# Minibinder design against a cupin 2 barrel protein

The target is a Cupin 2 conserved barrel domain-containing protein from Pseudomonadota. The sequence used may represent one domain of it.

Target sequence: MSTEKVYEMPIIDVTPEQMSKRVARHAELKYPPDRYPDSLIPGHVRKNYLVVGTGLIVDGGKEPMSAIPISEGFQMSYVTATPGNGPMLHNHDTNETFVAIKGQWRVIWGLGDKYHVDLNELDVCSVPPFVPRRFINLTTGEGREEGLLLTVQPGNVAKVEFV

Starting binder, 71 residues in three helices: KVDLSKESPNTLEKGKIILASLEAMSEEELEERIALWKRVIKNNKSLSHNFRKLAEYAYEESKEVLKEKRQ

Structure prediction before any mutation:
């Protein structure tokens, strides 16, 4: 009955309750303490809040699920870190796009931390596949020290190689 | 003992940072670090070669540093 011949694509009804499982409240986001093992190394400590997409399962389901655990072709995370911190240099088989939501961030790429660009708030950097990359929080100012970086990757799973 | 001398320059540098950090830890912190690195190695079959070597190094050095502090 709800499928009309007027429409070329399917129309799906999603109730507000069903949609609520696809809404993530920033204040309620959690980060997995053990998912990013390079965070055990000084200088690489960060909180990565998995917002949309699949998670890696570690320790029999202890791996934190994303707030919106869908497999619909992309992944999104928020990252916070104290100044000077960020992941080790690593490679992906996917694009990784960074948006400096809050504060200032440095994106580094190339073996040996060869190049960098600094992002002011709302600036974007989109790193191609197979380019080793990392980022560092450069944020200053009281109450803004951890900043907020949005990361987006296409696909449901990204390979990772620390270099 | 895990030898990092033939690994990438970044891996070797991180090994030195790890060791210095471990040497500054309390016995309780070292016990936690041993457990954390063991879990990393056990549960992450897809770790890249460079990081696996680094994780193995960190695990073994955590145990050695703890042993030395208890002497």
């Amino acid at each position: 009955m709800s499928t009309e011949k007027v429409y070329e694509m399917p129309i799906i009804d999603v109730t507000p309750e069903q949609m609520s499982k696809r809404v993530a409240r920033h204040a309620e986001l959690k980060y997995p303490p053990d998912r990013y093992p390079d965070s055990l190394i000084p200088g690489h400590v960060r909180k990565n809040y998995l917002v949309v997409g699949t998670g890696l399962i570690v320790d029999g389901g202890k791996e934190p699920m994303s707030a919106i655990p869908i497999s619909e072709g992309f992944q999104m995370s928020y990252v916070t870190a104290t100044p000077g911190n960020g992941p080790m240099l690593h490679n992906h088989d996917t694009n990784e796009t960074f948006v400096a939501i809050k504060g200032q961030w440095r994106v580094i790429w190339g073996l040996g931390d060869k190049y960098h660009v600094d992002l002011n708030e709302l600036d974007v950097c989109s790193v191609p596949p197979f380019v080793p990359r990392r980022f560092i929080n450069l944020t200053t100012g009281e109450g803004r020290e951890e900043g907020l970086l949005l990361t987006v990757q296409p696909g449901n799973v990204a390979k990772v190689e620390f270099v | 003992k895990v030898d990092l001398s033939k690994e990438s320059p970044n891996t070797l540098e991180k090994g030195k940072i790890i060791l210095a950090s471990l040497e500054a830890m309390s016995e309780e912190e070292l016990e936690e670090r041993i457990a954390l690195w063991k879990r990393v190695i056990k549960n992450n079959k897809s770790l890249s070669h460079n990081f696996r070597k680094l994780a193995e190094y960190a695990y073994e050095e955590s145990k050695e540093v703890l042993k030395e502090k208890r002497q």

The site spans the target's P37, D38 and L40 in helical structure, E161 and F162 in a strand, and loop residues including D34, I41, P42, H44, M88 and V163. All structures and binding effects described here were computed, not measured. Substitutions always refer to the binder.

## 1. S8V+I17L+R39G+F51Q

Binder loop residue S8 grazed target V163, I17 in helix 1 rested on target P42, and R39 in helix 2 had no regular partner. F51 in helix 3 sat against target P37, D38, M88 and F162. Predicted binding was far weaker than for the starting design, and no reliable pose emerged. Making the nonpolar position 51 polar is a plausible cause, though the substitutions were not separated here.

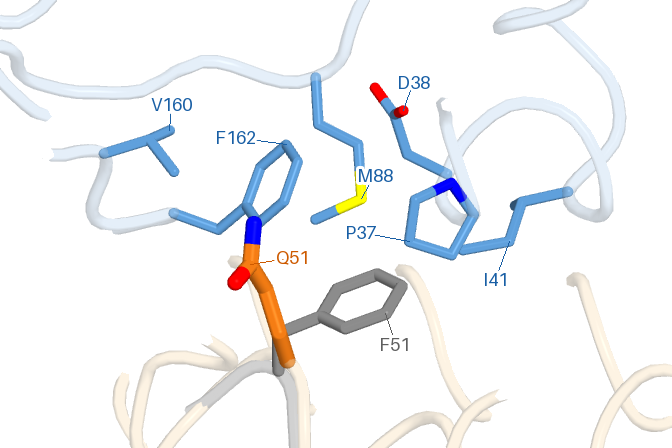
F51Q laid onto the earlier pose, with the old side chain gray, the new one orange, and target residues including P37, M88 and F162 blue. Here and below, any dashes link polar atoms that lie close in one sampled model; only those that persist from model to model count as bonds in the text.

## 2. L22A+E23K+N43R+S46A

Of these binder residues, only N43 in helix 2 consistently touched the target, at D59. The combination was predicted to be advantageous and became the best design so far, with all four substitutions carried forward. Binder R43 formed a salt bridge with target D34, and binder R33 settled against target L40. The charge pairing may have helped, but no single substitution can be credited.

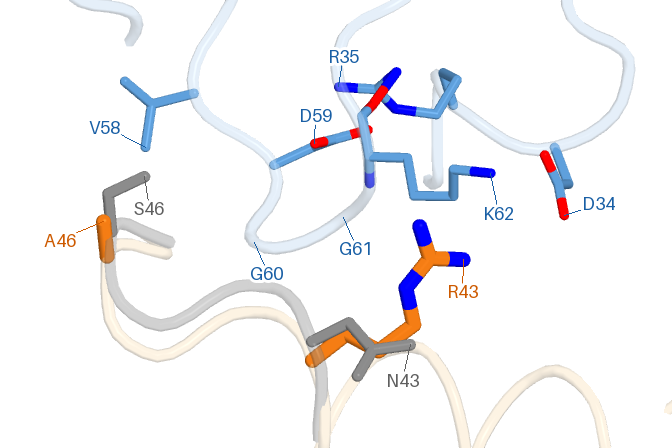
N43R and S46A beside target D34, R35 and D59.

## 3. I17E+W37Y+R43D+F51Y

Binder I17 lay on target P42, W37 in helix 2 covered target L40 and I41, R43 paired with target D34, and F51 met the patch around target F162. Predicted binding fell sharply, with no dependable pose. Likely contributors include added polarity at nonpolar contacts and an acid facing target D34.

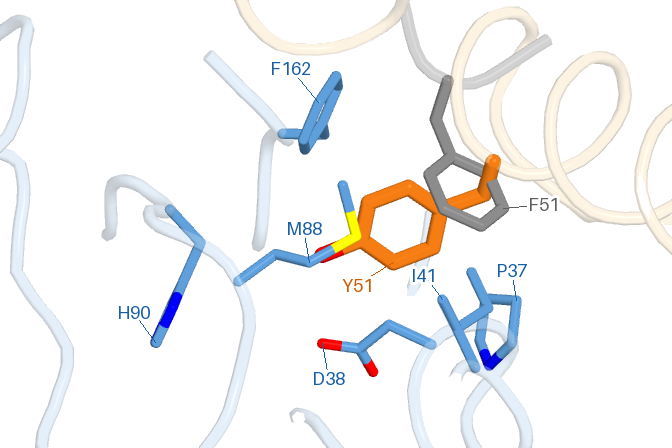
F51Y near target P37, D38, M88 and F162.

## 4. M25K

Binder M25, in the loop after helix 1, made no lasting target contact. The substitution was predicted to be damaging. Lysine also stayed clear of the target, so the contacts do not explain the result.

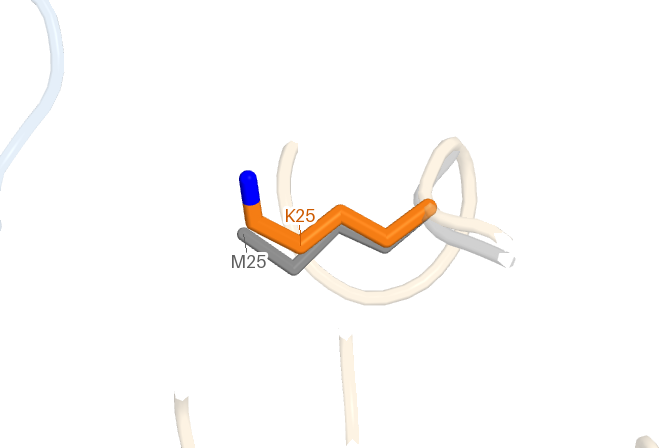
M25K, with no target residue close enough to draw.

## 5. L54Y

Binder L54 in helix 3 leaned on target M88. With tyrosine there, predicted binding was much weaker and the complex could not be modelled with confidence. The larger, hydroxyl-bearing ring may not fit a space that suited leucine.

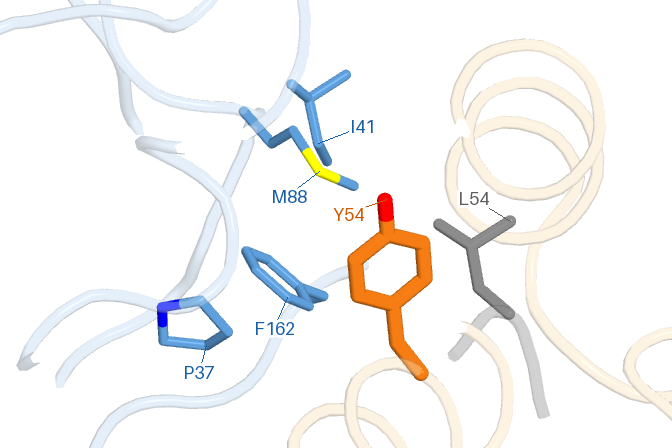
L54Y near target P37, I41, M88 and F162.

## 6. S21V+R43T+N44K+S48F

Binder S21 in helix 1 touched target P42, and R43 paired with target D34. In the binder's following loop, N44 hydrogen-bonded to the backbone of target D59 and S48 lay against target E161. Predicted binding was weaker. V21 kept its contact and F48 reached target V58, D59 and V160, but the salt bridge, the N44 bond and the contact between binder L54 and target M88 disappeared. Those losses may have outweighed the new packing.

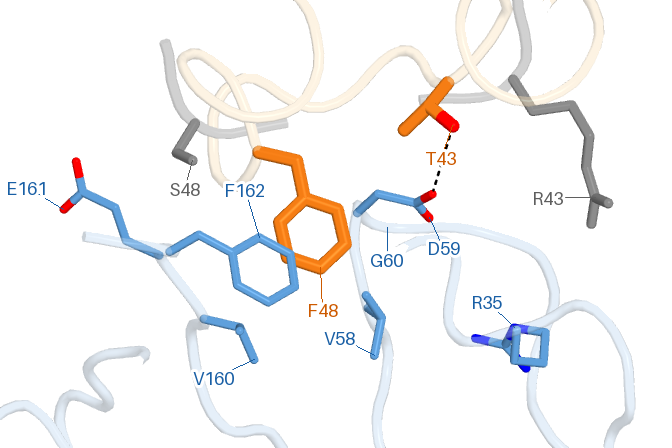
S48F and R43T near target V58, D59, V160 and E161.

## 7. I18L+S48E+F51I+L54A

Binder I18 in helix 1 contacted target I41, S48 adjoined target E161, and F51 and L54 shared target M88. This candidate was predicted to be severely damaging, and its placement was uncertain. Smaller side chains at 51 and 54 probably thinned the nonpolar interface, while E48 may have repelled target E161.

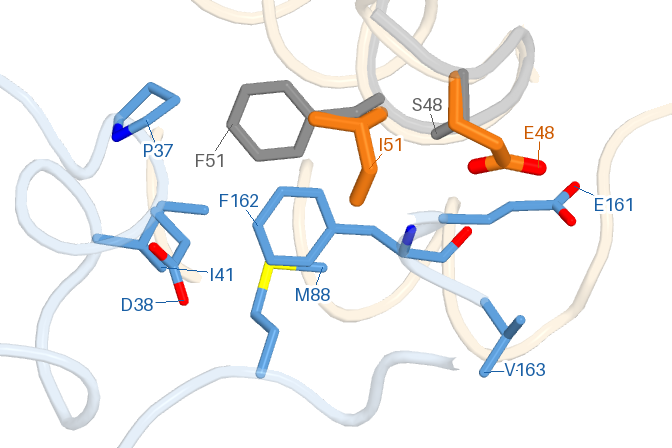
F51I and S48E laid onto the earlier pose, near target M88, E161 and F162.

## 8. F51L

The binder's phenyl ring spanned target P37, D38, M88 and F162. Leucine gave weaker predicted binding. It retained the other partners but no longer reached M88, and the hydrogen bond from binder N10 to the backbone of target V163 was among the contacts lost elsewhere. Hydrophobicity alone seems insufficient here without the ring's size and shape.

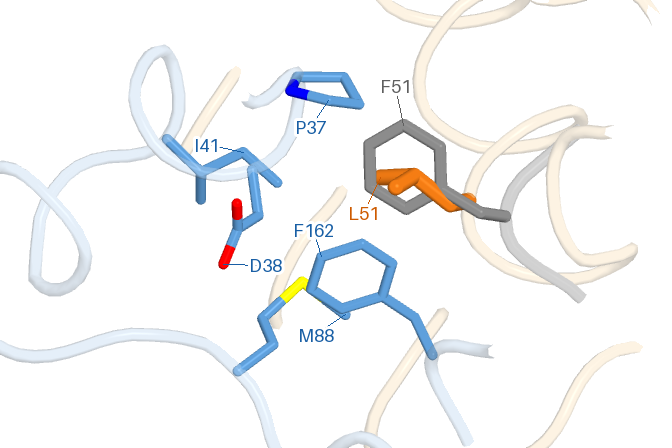
L51 and the original F51 among target P37, D38, M88 and F162.

## 9. N10L+K14S+L36A+S48A

In binder helix 1, N10 bonded to the backbone of target V163, while K14 hydrogen-bonded to target H44 and lay against it and M88. Binder L36 in helix 2 met target L40, and S48 met target E161. Predicted binding dropped steeply. The pose moved, with L10 against target M88 and V163, A36 still on target L40, and S14 and A48 making only glancing contact. Losing both helix 1 hydrogen bonds may have loosened the binder's position.

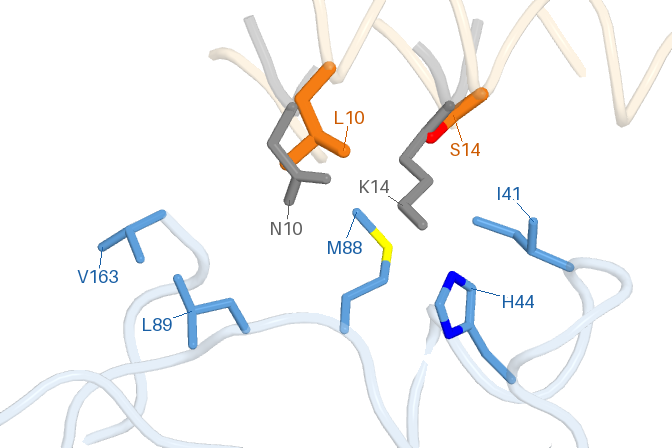
N10L and K14S near target H44, M88 and V163.

## 10. L36E+R43V+N44R+L47Q

Binder L36, R43 and N44 engaged target L40, D34 and D59 respectively, and loop residue L47 brushed target P37. The set was predicted to be damaging. E36 stayed on target L40 and V43 touched target D59, but R44 and Q47 found no stable partners. Binder K14 also came close to the like-charged target R134. Poorer charge matching is one possible explanation.

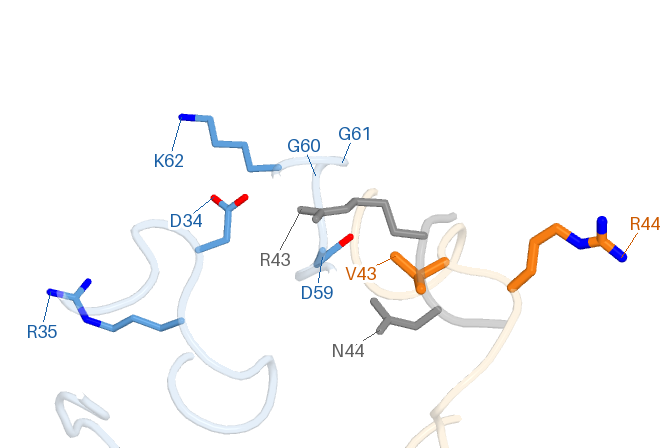
R43V and N44R near target D34, R35 and D59.

## 11. L36H

Binder L36 made a nonpolar contact with target L40. Predicted binding was weaker with histidine. The new ring kept that contact and hydrogen-bonded to target D34, while binder N44 lost its bond to target D59. An exposed hydrogen bond may not compensate for a more polar neighbor beside target L40.

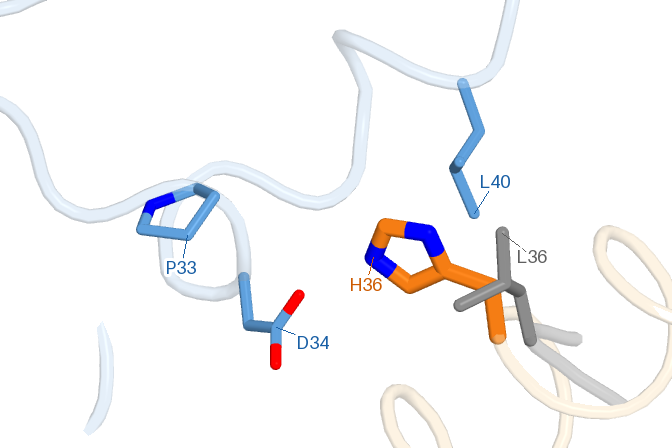
L36H beside target P33, D34 and L40.

## 12. F51Q

This candidate isolated a substitution from candidate 1, at the binder ring touching target P37, D38, M88 and F162. On its own it was predicted to be highly damaging. The binder shifted, and Q51 contacted target I41, M88 and F162. Binder N10 lost its bond to target V163, and K14 its packing against target H44 and M88. Together with F51L, this suggests that the ring seats the whole binder.

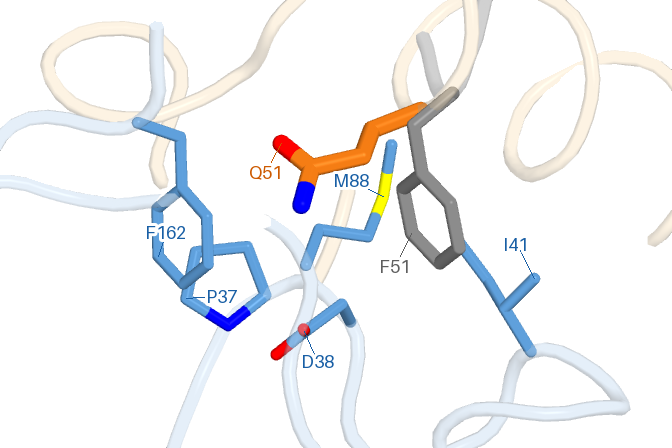
F51Q near target P37, M88 and F162, with the old binder laid onto the new pose.

## 13. K14Q

Binder K14 hydrogen-bonded to target H44 and rested against both H44 and M88. Predicted binding was stronger, and K14Q was carried forward into the new best design so far. Glutamine preserved the hydrogen bond and the M88 contact, although binder N44 let go of target D59. A neutral amide may serve H44 without the cost of placing a charge beside nonpolar surface.

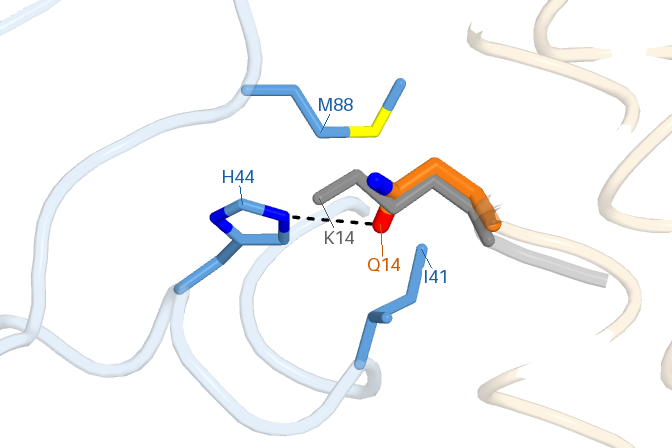
K14Q beside target I41, H44 and M88.

## 14. S8I+N10F+L36M+N50W

Binder S8 skimmed target V163, N10 bonded to its backbone, L36 touched target L40, and N50 in helix 3 lightly met target F162 and V163. Predicted binding was far weaker, and no trustworthy pose was found. Several bulky side chains may have crowded the target's C-terminus, and phenylalanine cannot supply N10's side-chain hydrogen bond.

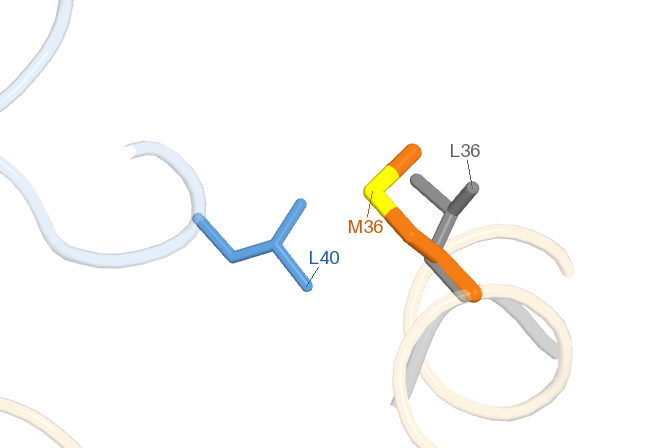
L36M laid onto the earlier pose, beside target L40.

## 15. N44A

In the best design so far, binder N44 no longer had a steady partner. Alanine was predicted to be tolerated, with essentially no change, and was not carried forward. A44 also made no regular contact. Binder R43 exchanged its salt bridge for a bond to the backbone of target D34, and binder L47 touched target D59, suggesting that this region can rearrange at little cost.

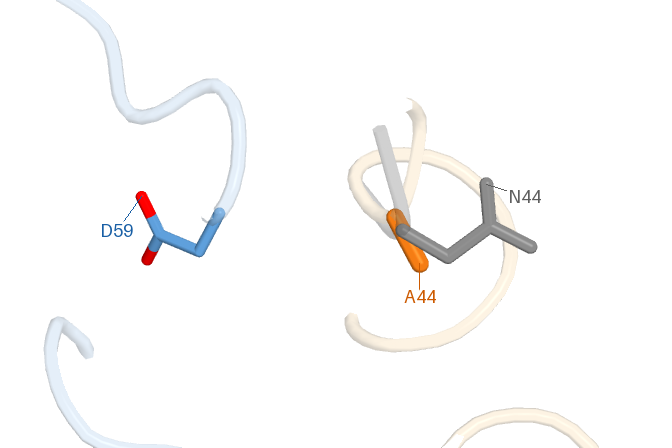
N44A near target D59.

## 16. Q14G

Binder Q14 hydrogen-bonded to target H44 and lay on target M88. Removing the side chain weakened predicted binding. G14 only grazed target I41, although binder I17 and F51 gained contact with that residue. The lost interactions, perhaps with glycine's poor helix propensity, probably account for the decline.

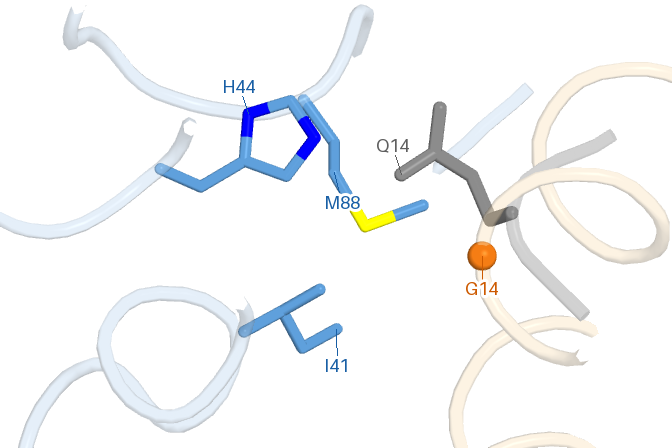
Q14G near target I41, H44 and M88.

## The resulting design and what the target favors

The best design overall was candidate 13, carrying K14Q+L22A+E23K+N43R+S46A. It had a confidently modelled interface and stronger predicted binding than the start.

Final sequence: KVDLSKESPNTLEQGKIILASAKAMSEEELEERIALWKRVIKRNKALSHNFRKLAEYAYEESKEVLKEKRQ

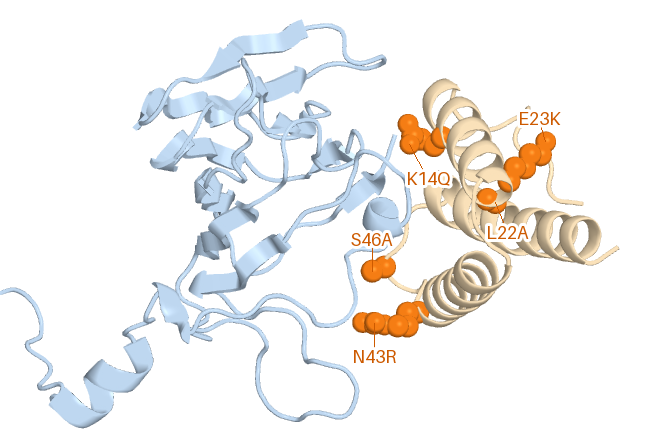
The final complex, with the target pale blue, the binder pale orange, and side chains that differ from the start as orange spheres.

The predictions favored a nonpolar center: phenylalanine at binder position 51 against target P37, D38, M88 and F162, with leucine at 54 beside target M88 and leucine at 36 on target L40. Binder I17, I18, W37 and V40 covered the target's P37 to P42 stretch, though none was tested alone.

Around that center, the predictions favored glutamine over lysine or glycine at binder position 14, facing target H44. Binder N10 bonded to the backbone of target V163, S48 to that of target F162, and R39 and R43 paired with target D34. Support for keeping these is less direct, since they were changed only in combinations. Binder position 44 accepted alanine.

The predictions argued against shrinking F51 or making it polar, enlarging L54 to tyrosine, placing histidine at 36 or lysine at 25, and gathering bulky side chains around target V163.